Mutating a minibinder against a DUF1617 family protein

Our target is a DUF1617 family protein from Paenibacillus.

Here is its sequence: MKLYKFELENFIAYLDKLKTDRTDTRHRVKFKGLLTDHYTELLNDANDINLDYVIKDKEGNPIVENGKYTFENDNERLSELNKLYNEEIVIDETDERKAMLLSVKESVINRGPTEFTGTEGDWYVRFCEIVEQIEYKDEQ

And here is the starting binder: GISFEELLLKKIKKFKKYLKENGGKISKEEFDKILEEARKEVKESGFNNPKEILRILFIFKQDVSFYFPQ

A model of the two together, with the target as the first chain:
């Protein structure tokens, strides 16, 4: 199954809202671990892009205002960030992962909040689309 | 129409100016209102794909919350 890198943070947060029994919880936590590995890499990659554009003083120190760095060439910086966030990750649907992924598919669709406001509903629909890619032959 | 990067940069600059003029302070309620206005402006600018709207809002939120070194 595939998802965009910009979806990782909100998907991980959504997984924490699911109400599951002990077995499904072990599967969900394992799956969350796979997403968290990709999310950690994404944070490092985004940080590397931002570091390339940090405005520095004459001493070579980043200029900090209100606890934040300032950047040069924001159009280029944001274009690189957009390209990064629009990249896809692949979670391989291997035989070893079958029990985990089928558990997660059911849990994402059925075990979360039942009422949504704002963008929460748009995210729920998207997470359903992502896990609906999970297909195994003779799925029960 | 306006490019993705031009729209995003315009929104970020407007927010950073607002934040600076308000002493670096914003309530969660004020931020949620700014996000909803940003969602409306993104749609009015011709970005009608739900996934693209979510990406634009995510990048806006990350950049206005971005903070180094974290």
């Amino acid at each position: 199954m595939k998802l965009y890198k910009f979806e990782l943070e909100n998907f991980i947060a959504y997984l924490d809202k699911l109400k599951t029994d002990r077995t499904d919880t072990r599967h969900r936590v394992k799956f969350k671990g796979l997403l968290t590995d990709h999310y950690t890499e994404l944070l490092n990659d985004a940080n590397d892009i931002n570091l390339d554009y940090v405005i520095k003083d004459k001493e070579g120190n980043p200029i900090v205002e209100n606890g934040k760095y300032t950047f040069e060439n924001d159009n280029e910086r944001l274009s690189e960030l957009n390209k990064l966030y629009n990249e896809e990750i692949v979670i391989d649907e291997t035989d070893e992962r079958k029990a985990m992924l089928l558990s997660v598919k059911e849990s994402v669709i059925n075990r979360g909040p039942t009422e949504f406001t704002g963008t929460e509903g748009d995210w729920y629909v998207r997470f359903c689309e992502i896990v609906e890619q999970i297909e195994y032959k003779d799925e029960q | 129409g306006i490019s993705f990067e031009e729209l995003l940069l315009k929104k970020i600059k407007k927010f950073k100016k607002y934040l600076k003029e308000n002493g670096g302070k914003i309530s969660k309620e004020e931020f949620d209102k700014i996000l909803e206005e940003a969602r409306k402006e993104v749609k009015e600018s011709g970005f009608n794909n739900p996934k693209e709207i979510l990406r634009i809002l995510f990048i806006f939120k990350q950049d206005v919350s971005f903070y180094f070194p974290q």

All the structures and outcomes that follow are computed predictions, and none has been measured.

Our first variant puts proline in place of Leu54, in the binder's third helix. Once this mutation is made, the binder is predicted to grip more loosely. Leucine rests against the target's Thr119, Asp122 and Trp123, whereas the proline variant cannot be placed reliably. Proline lacks a backbone amide hydrogen and probably disturbs the helix. The starting design remains our template, the best so far.

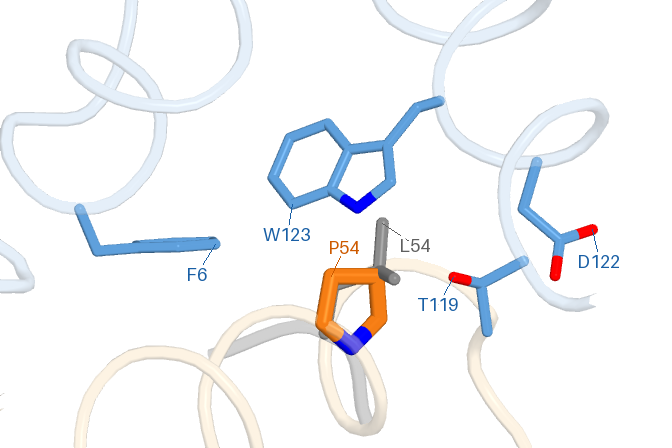
Proline (orange) in place of Leu54 (gray), with target residues Phe6, Thr119, Asp122 and Trp123 in blue. In every panel, a dashed line is a polar contact in that particular model; a bond that most other predictions lack is treated as absent in the text.

For the variant with tyrosine in place of Phe58, in the same helix, predicted affinity rises. The ring still lies against the target's Phe6 and Tyr85, and now also touches and hydrogen-bonds to Glu9. The added hydroxyl seems to give that carboxylate a partner without sacrificing aromatic packing. This becomes the template.

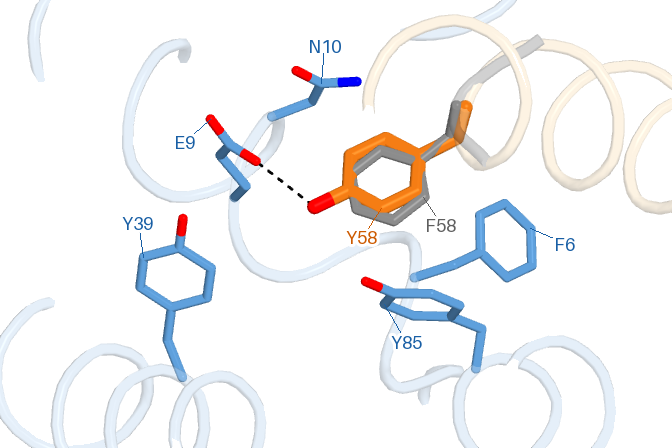
Tyrosine in place of Phe58, with the target's Phe6, Glu9 and Tyr85.

Incorporating glutamine in place of Arg55, a turn earlier, is expected to reduce affinity. Arginine touches the target's Phe6 and hydrogen-bonds to Asn82 and Asn86. The shorter glutamine lets go of Asn86, and the binder's Glu5 loses the target's Ser79. A new bond from binder Lys51 to Asn86 apparently does not compensate, so we keep arginine.

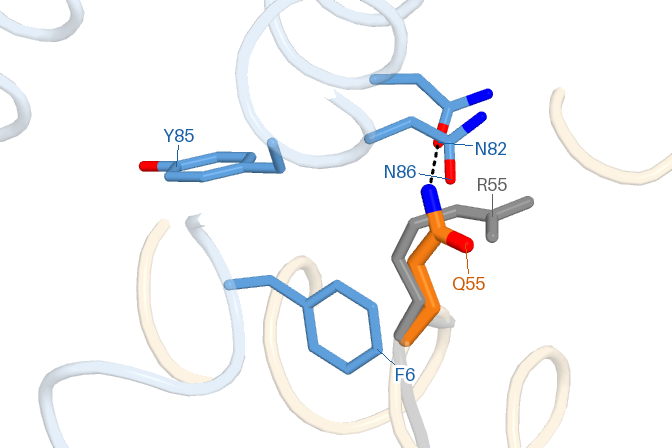
Glutamine in place of Arg55, with the target's Phe6, Asn82 and Asn86.

Next we have tryptophan in place of Leu8, in the first helix, with glycine in place of Gln62, in the third. Modelled engagement of the target wanes sharply. Leucine touches the target's Leu78 and glutamine hydrogen-bonds to its Glu9, but the variant has no dependable bound structure. Tryptophan may crowd the interface, or glycine may loosen the helix. We cannot tell which, and keep neither.

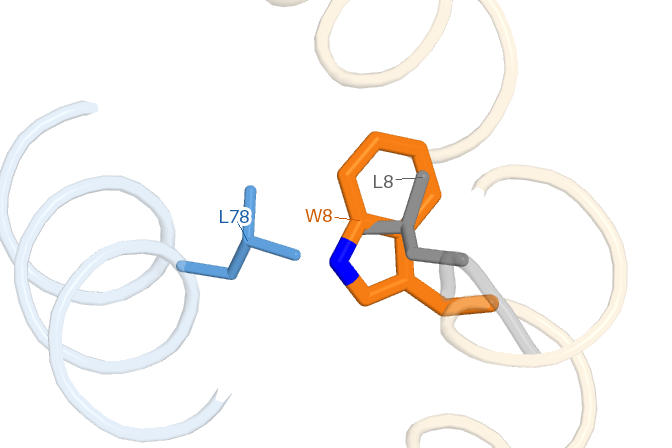
Tryptophan in place of Leu8, with the target's Leu78.

Put simply, arginine in place of Phe4, in the first helix, is predicted to make the binder stick much less tightly. The ring leans on the target's Asn82, while arginine finds no lasting partner, and binder Glu5 loses its hydrogen bond to target Ser79. A flexible, charged chain seems a poor substitute for that flat surface. Phenylalanine stays.

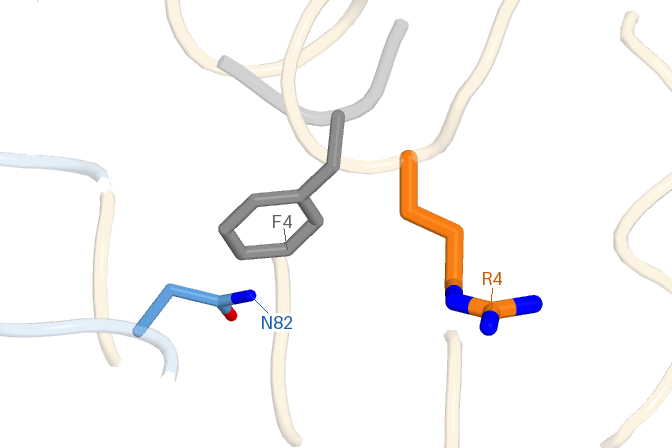
Arginine in place of Phe4, with the target's Asn82.

Now take valine in place of Ile12, in the first helix, with alanine in place of Asp63, in the third. The computed call is better. Valine preserves the contact with the target's Leu78, and position 63 trades a salt bridge to the target's Arg77 for a backbone hydrogen bond. Among other shifts, binder Lys16 gains a salt bridge to target Asp74, while binder Arg39 loses one to target Asp122. This variant alone cannot divide the credit, and both mutations enter the template.

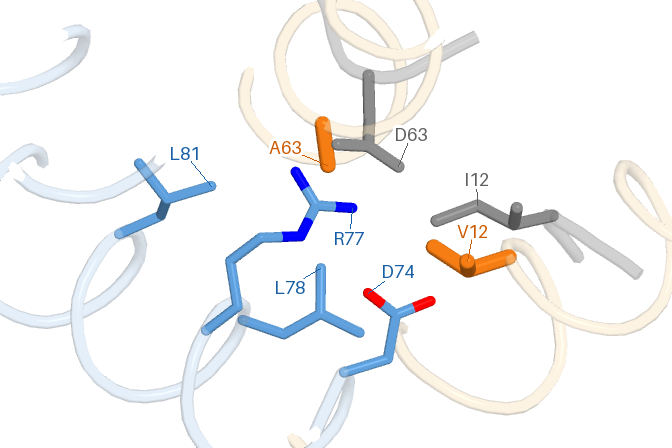
Alanine in place of Asp63 and valine in place of Ile12, with the target's Asp74, Arg77 and Leu78.

Once we put serine in place of Ala63 and alanine in place of Pro69, in the binder's tail, the predicted grip is looser than the template's. Serine keeps the backbone bond to the target's Arg77. Proline fits against the target's loop at Val64, Gly67, Lys68 and Tyr69; alanine gives up packing with Gly67 and Lys68, though its backbone bonds to Gly67. Lost packing may matter, but either mutation could be responsible. Both are dropped.

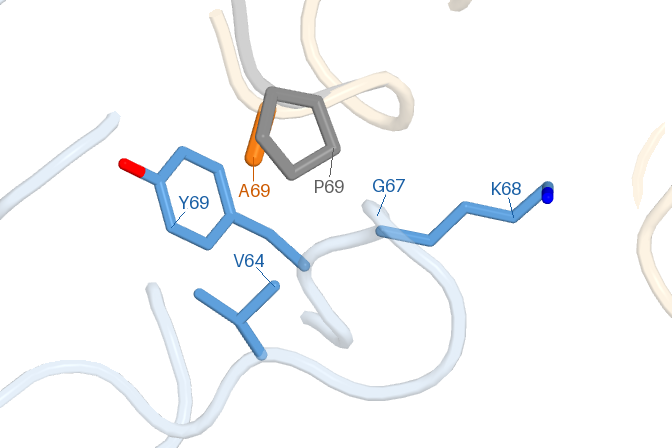
Alanine in place of Pro69, with the target's Val64, Gly67, Lys68 and Tyr69.

For the variant with glutamine in place of Ala63, predicted affinity falls. Glutamine hydrogen-bonds to the target's Arg77 and reaches Leu78, but along the binder's helix, Leu54, Gln62 and Phe66 lose touch with the target's Thr119, Tyr85 and Asn50, respectively. Despite new hydrogen bonds elsewhere, the larger side chain may seat the helix less well. We keep alanine.

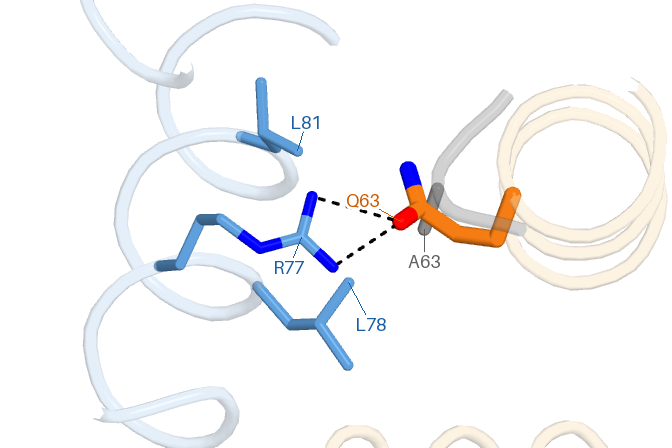
Glutamine in place of Ala63, with the target's Arg77, Leu78 and Leu81.

Incorporating leucine in place of Ile59, in the third helix, and histidine in place of Phe68, in the tail, is expected to reduce affinity greatly. Leucine retains the target's Asn82 and Tyr85 and adds Leu81. Histidine exchanges packing against the target's Lys68 for a backbone hydrogen bond. Meanwhile, binder Tyr67 loses its bonds to target Tyr69 and Asp74. That suggests a loosened end of the binder, though we cannot assign it to one mutation. The template stands.

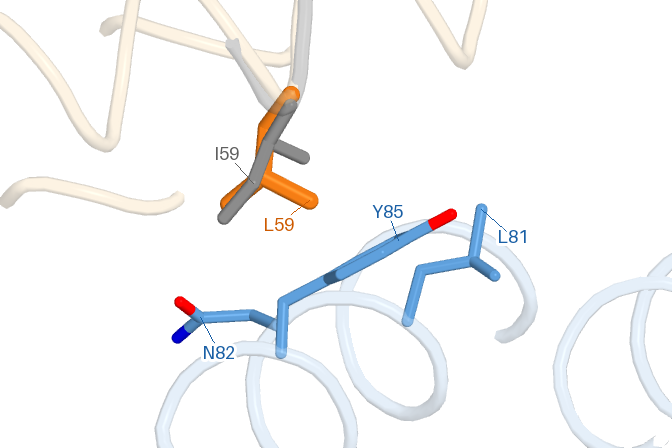
Leucine in place of Ile59, with the target's Leu81, Asn82 and Tyr85.

With aspartate back in place of Ala63, modelled engagement wanes steeply. The salt bridge to the target's Arg77 returns, yet the same packing contacts disappear as with glutamine. Fit along the helix seems to outweigh an attractive charge pair. Because binder Val12 is unchanged, this variant isolates the value of alanine, which we retain.

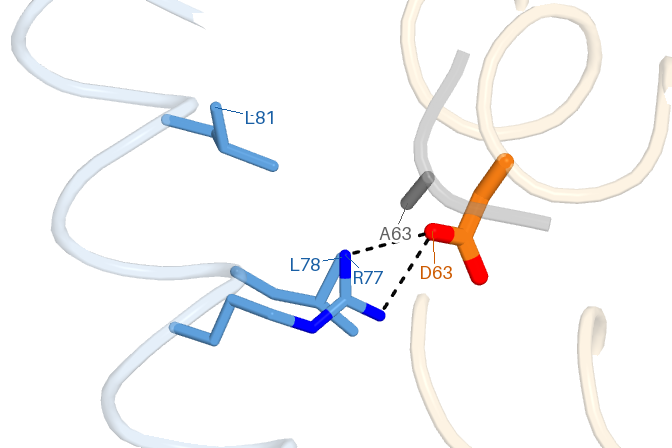
Aspartate in place of Ala63, with the target's Arg77, Leu78 and Leu81.

Put simply, phenylalanine in place of Tyr58 is predicted to make the binder stick far less tightly. The ring still meets the target's Phe6, Glu9 and Tyr85, but the hydrogen bond to Glu9 is gone, as is binder Lys51's packing against target Arg126. Only a hydroxyl has been removed, which points to its bond as the cause. Tyrosine stays.

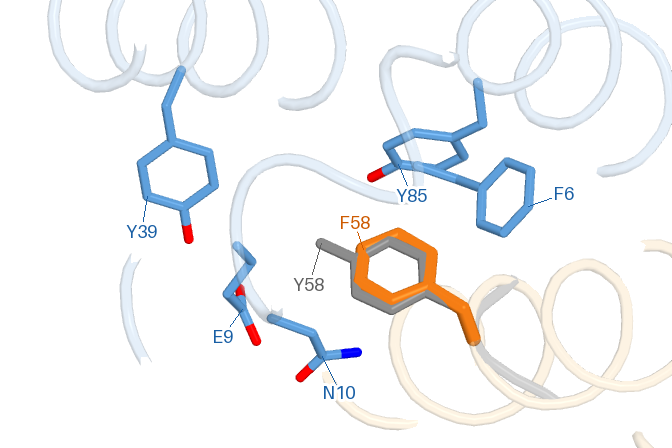
Phenylalanine in place of Tyr58, with the target's Phe6, Glu9 and Tyr85.

For lysine in place of Leu9, in the first helix, the computed call is better. Like leucine, lysine lies against the target's Asn75 and Leu78, presumably using its hydrocarbon stem. Binder Glu5 and Pro50 gain contacts with target Ser79 and Asp122, respectively, and binder Arg55 moves its hydrogen bond from target Asn82 to Asn86. Lysine's own contacts do not explain the gain. This is our new template.

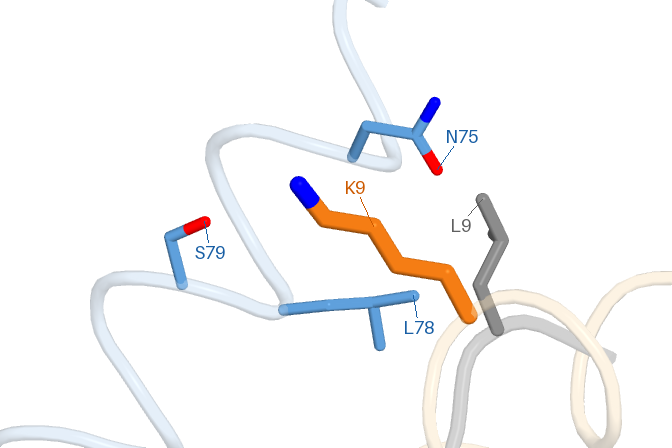
Lysine in place of Leu9, with the target's Asn75, Leu78 and Ser79.

Once asparagine is in place of Leu54, the binder is predicted to grip about as tightly as the template. It keeps the target's Trp123 but loses Thr119 and Asp122. Those lost contacts look dispensable, supporting the idea that proline's trouble here lies in the backbone. With nothing gained, leucine remains.

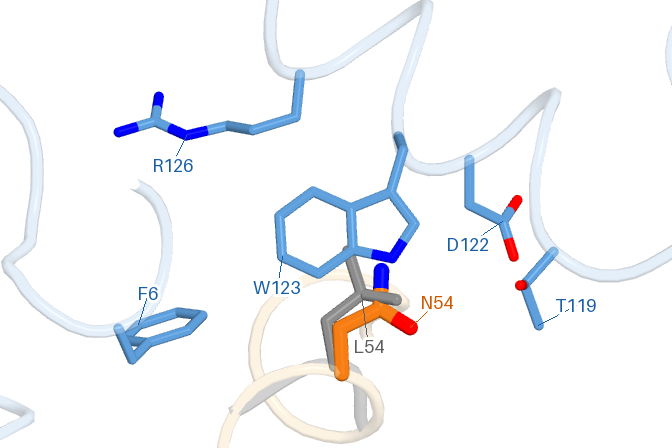
Asparagine in place of Leu54, with the target's Thr119, Asp122 and Trp123.

For the variant with arginine in place of Lys51, early in the third helix, predicted affinity stays level. Lysine's packing against the target's Tyr4 and Arg126 is lost, apparently at little cost. Both side chains hold a positive charge near Arg126, so any repulsion probably persists. We keep lysine.

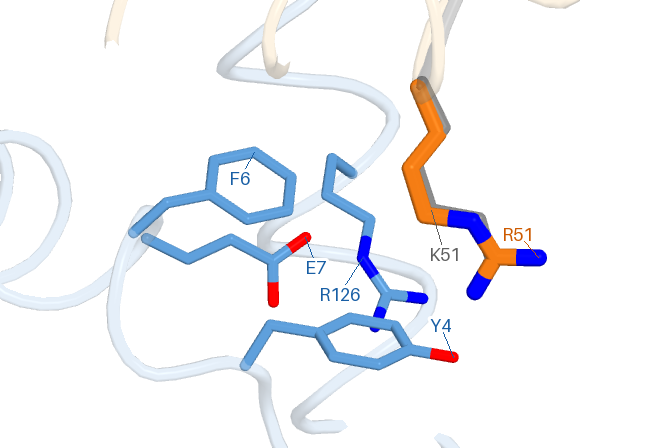
Arginine in place of Lys51, with the target's Tyr4 and Arg126.

Incorporating tyrosine in place of Arg39, in the second helix, is not expected to alter affinity appreciably. Both touch the target's Thr119, and a hydrogen bond to its Asp122 replaces the salt bridge. A charge seems unnecessary here, and the template is unchanged.

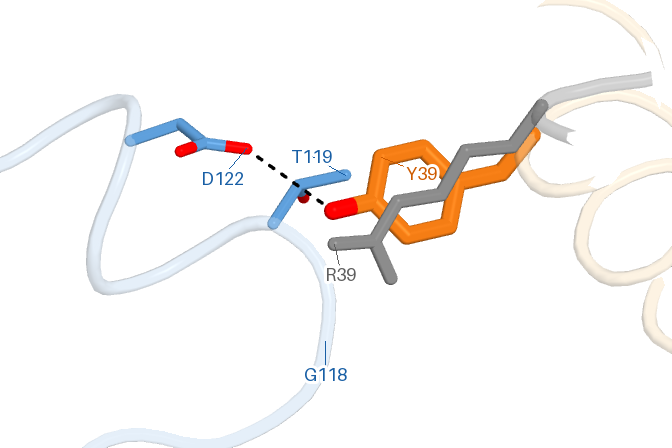
Tyrosine in place of Arg39, with the target's Thr119 and Asp122.

We return to glutamine in place of Arg55, now on the current template. Modelled engagement persists essentially unchanged. This time glutamine keeps both the contact with the target's Phe6 and the hydrogen bond to Asn86, while binder Tyr67 gains a bond to target Arg77. Holding Asn86 may be why the same mutation is tolerated in this setting. Arginine stays.

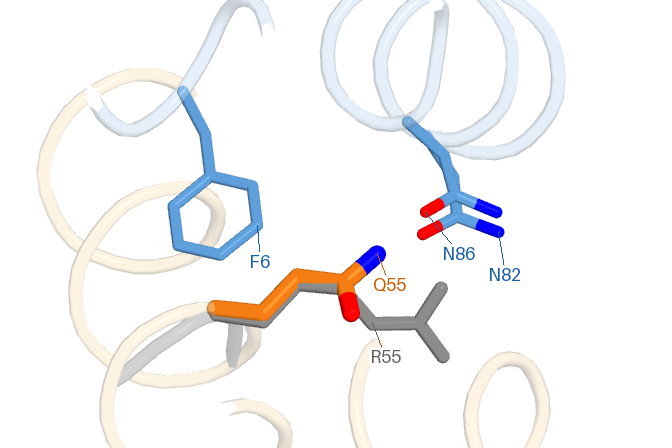
Glutamine in place of Arg55, with the target's Phe6, Asn82 and Asn86.

Put simply, phenylalanine in place of Tyr58 on this template is predicted to make the binder stick less tightly. Again the ring's packing survives and the hydrogen bond to the target's Glu9 disappears. The hydroxyl appears useful in every background tried, so we keep it.

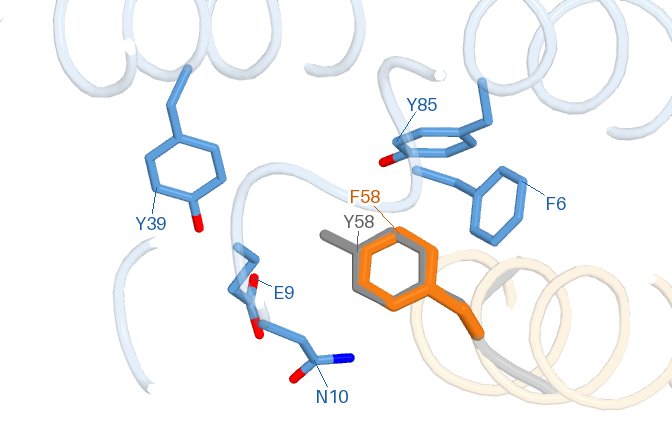
Phenylalanine in place of Tyr58, with the target's Phe6, Glu9 and Tyr85.

For asparagine in place of Tyr67, at the end of the third helix, the computed call is much worse. Tyrosine rests on the target's Phe71, hydrogen-bonds to Asp74 and pairs backbone to backbone with Tyr69. The variant yields no trustworthy arrangement to inspect, but asparagine probably lacks the surface and reach to do all that. The template stands.

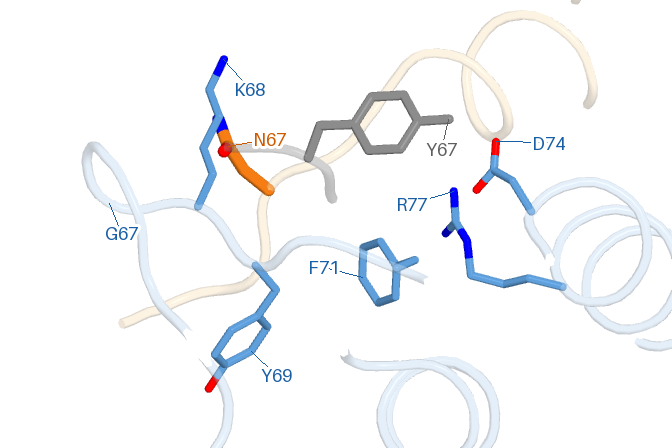
Asparagine in place of Tyr67, with the target's Tyr69, Phe71 and Asp74.

Once lysine is in place of Arg39, the predicted grip is about the same as the template's. Contact with the target's Thr119 remains and the salt bridge to Asp122 goes, again suggesting that this bridge contributes little. We keep arginine.

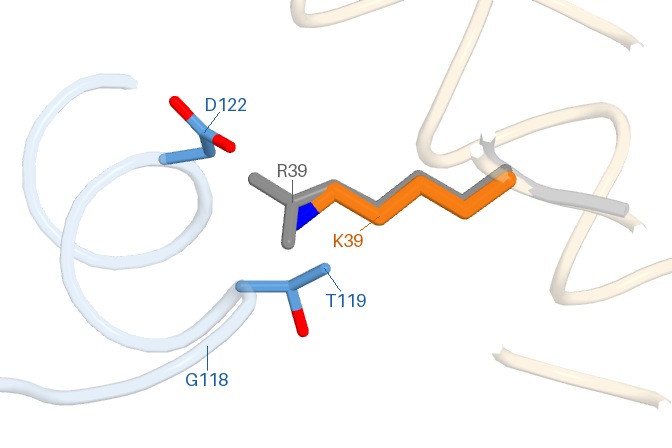
Lysine in place of Arg39, with the target's Thr119 and Asp122.

The best design therefore carries Lys9, Val12, Tyr58 and Ala63. It is predicted to bind far better than the start, with a confidently modelled interface.

Here is its sequence: GISFEELLKKKVKKFKKYLKENGGKISKEEFDKILEEARKEVKESGFNNPKEILRILYIFKQAVSFYFPQ

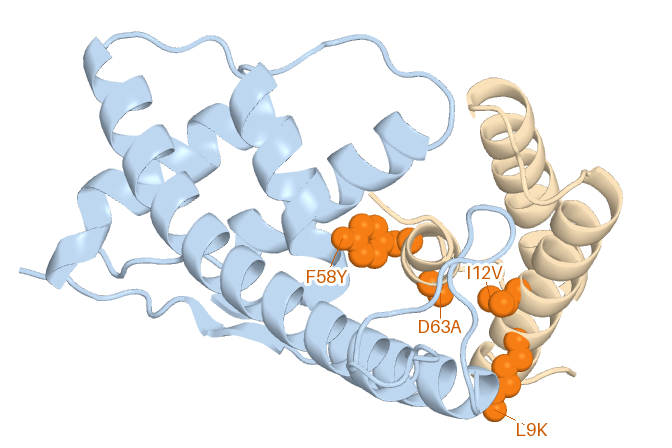
The final complex, with the target pale blue, the binder pale orange and side chains that differ from the start as orange spheres.

So what does this target want? The predictions favor an unbroken third helix carrying tyrosine at 58, to meet the target's Phe6 and Tyr85 and bond to Glu9, and tyrosine at 67, to span its Phe71 and Asp74. Between them, they favor a small alanine at 63. In the first helix, they prefer phenylalanine at 4, against the target's Asn82, and lysine at 9, beside its Asn75 and Leu78. The binder's Leu8, Ile59, Gln62, Phe68 and Pro69 look worth preserving, though the evidence comes only from paired mutations.

Binder positions 39, 51 and 54 allow some latitude, and arginine is the safer choice at 55, where glutamine's effect depends on the background. The predictions argue against proline at 54, arginine at 4, asparagine at 67 and removing the hydroxyl at 58. They also disfavor glutamine or aspartate at 63, however inviting a partner the target's Arg77 may look.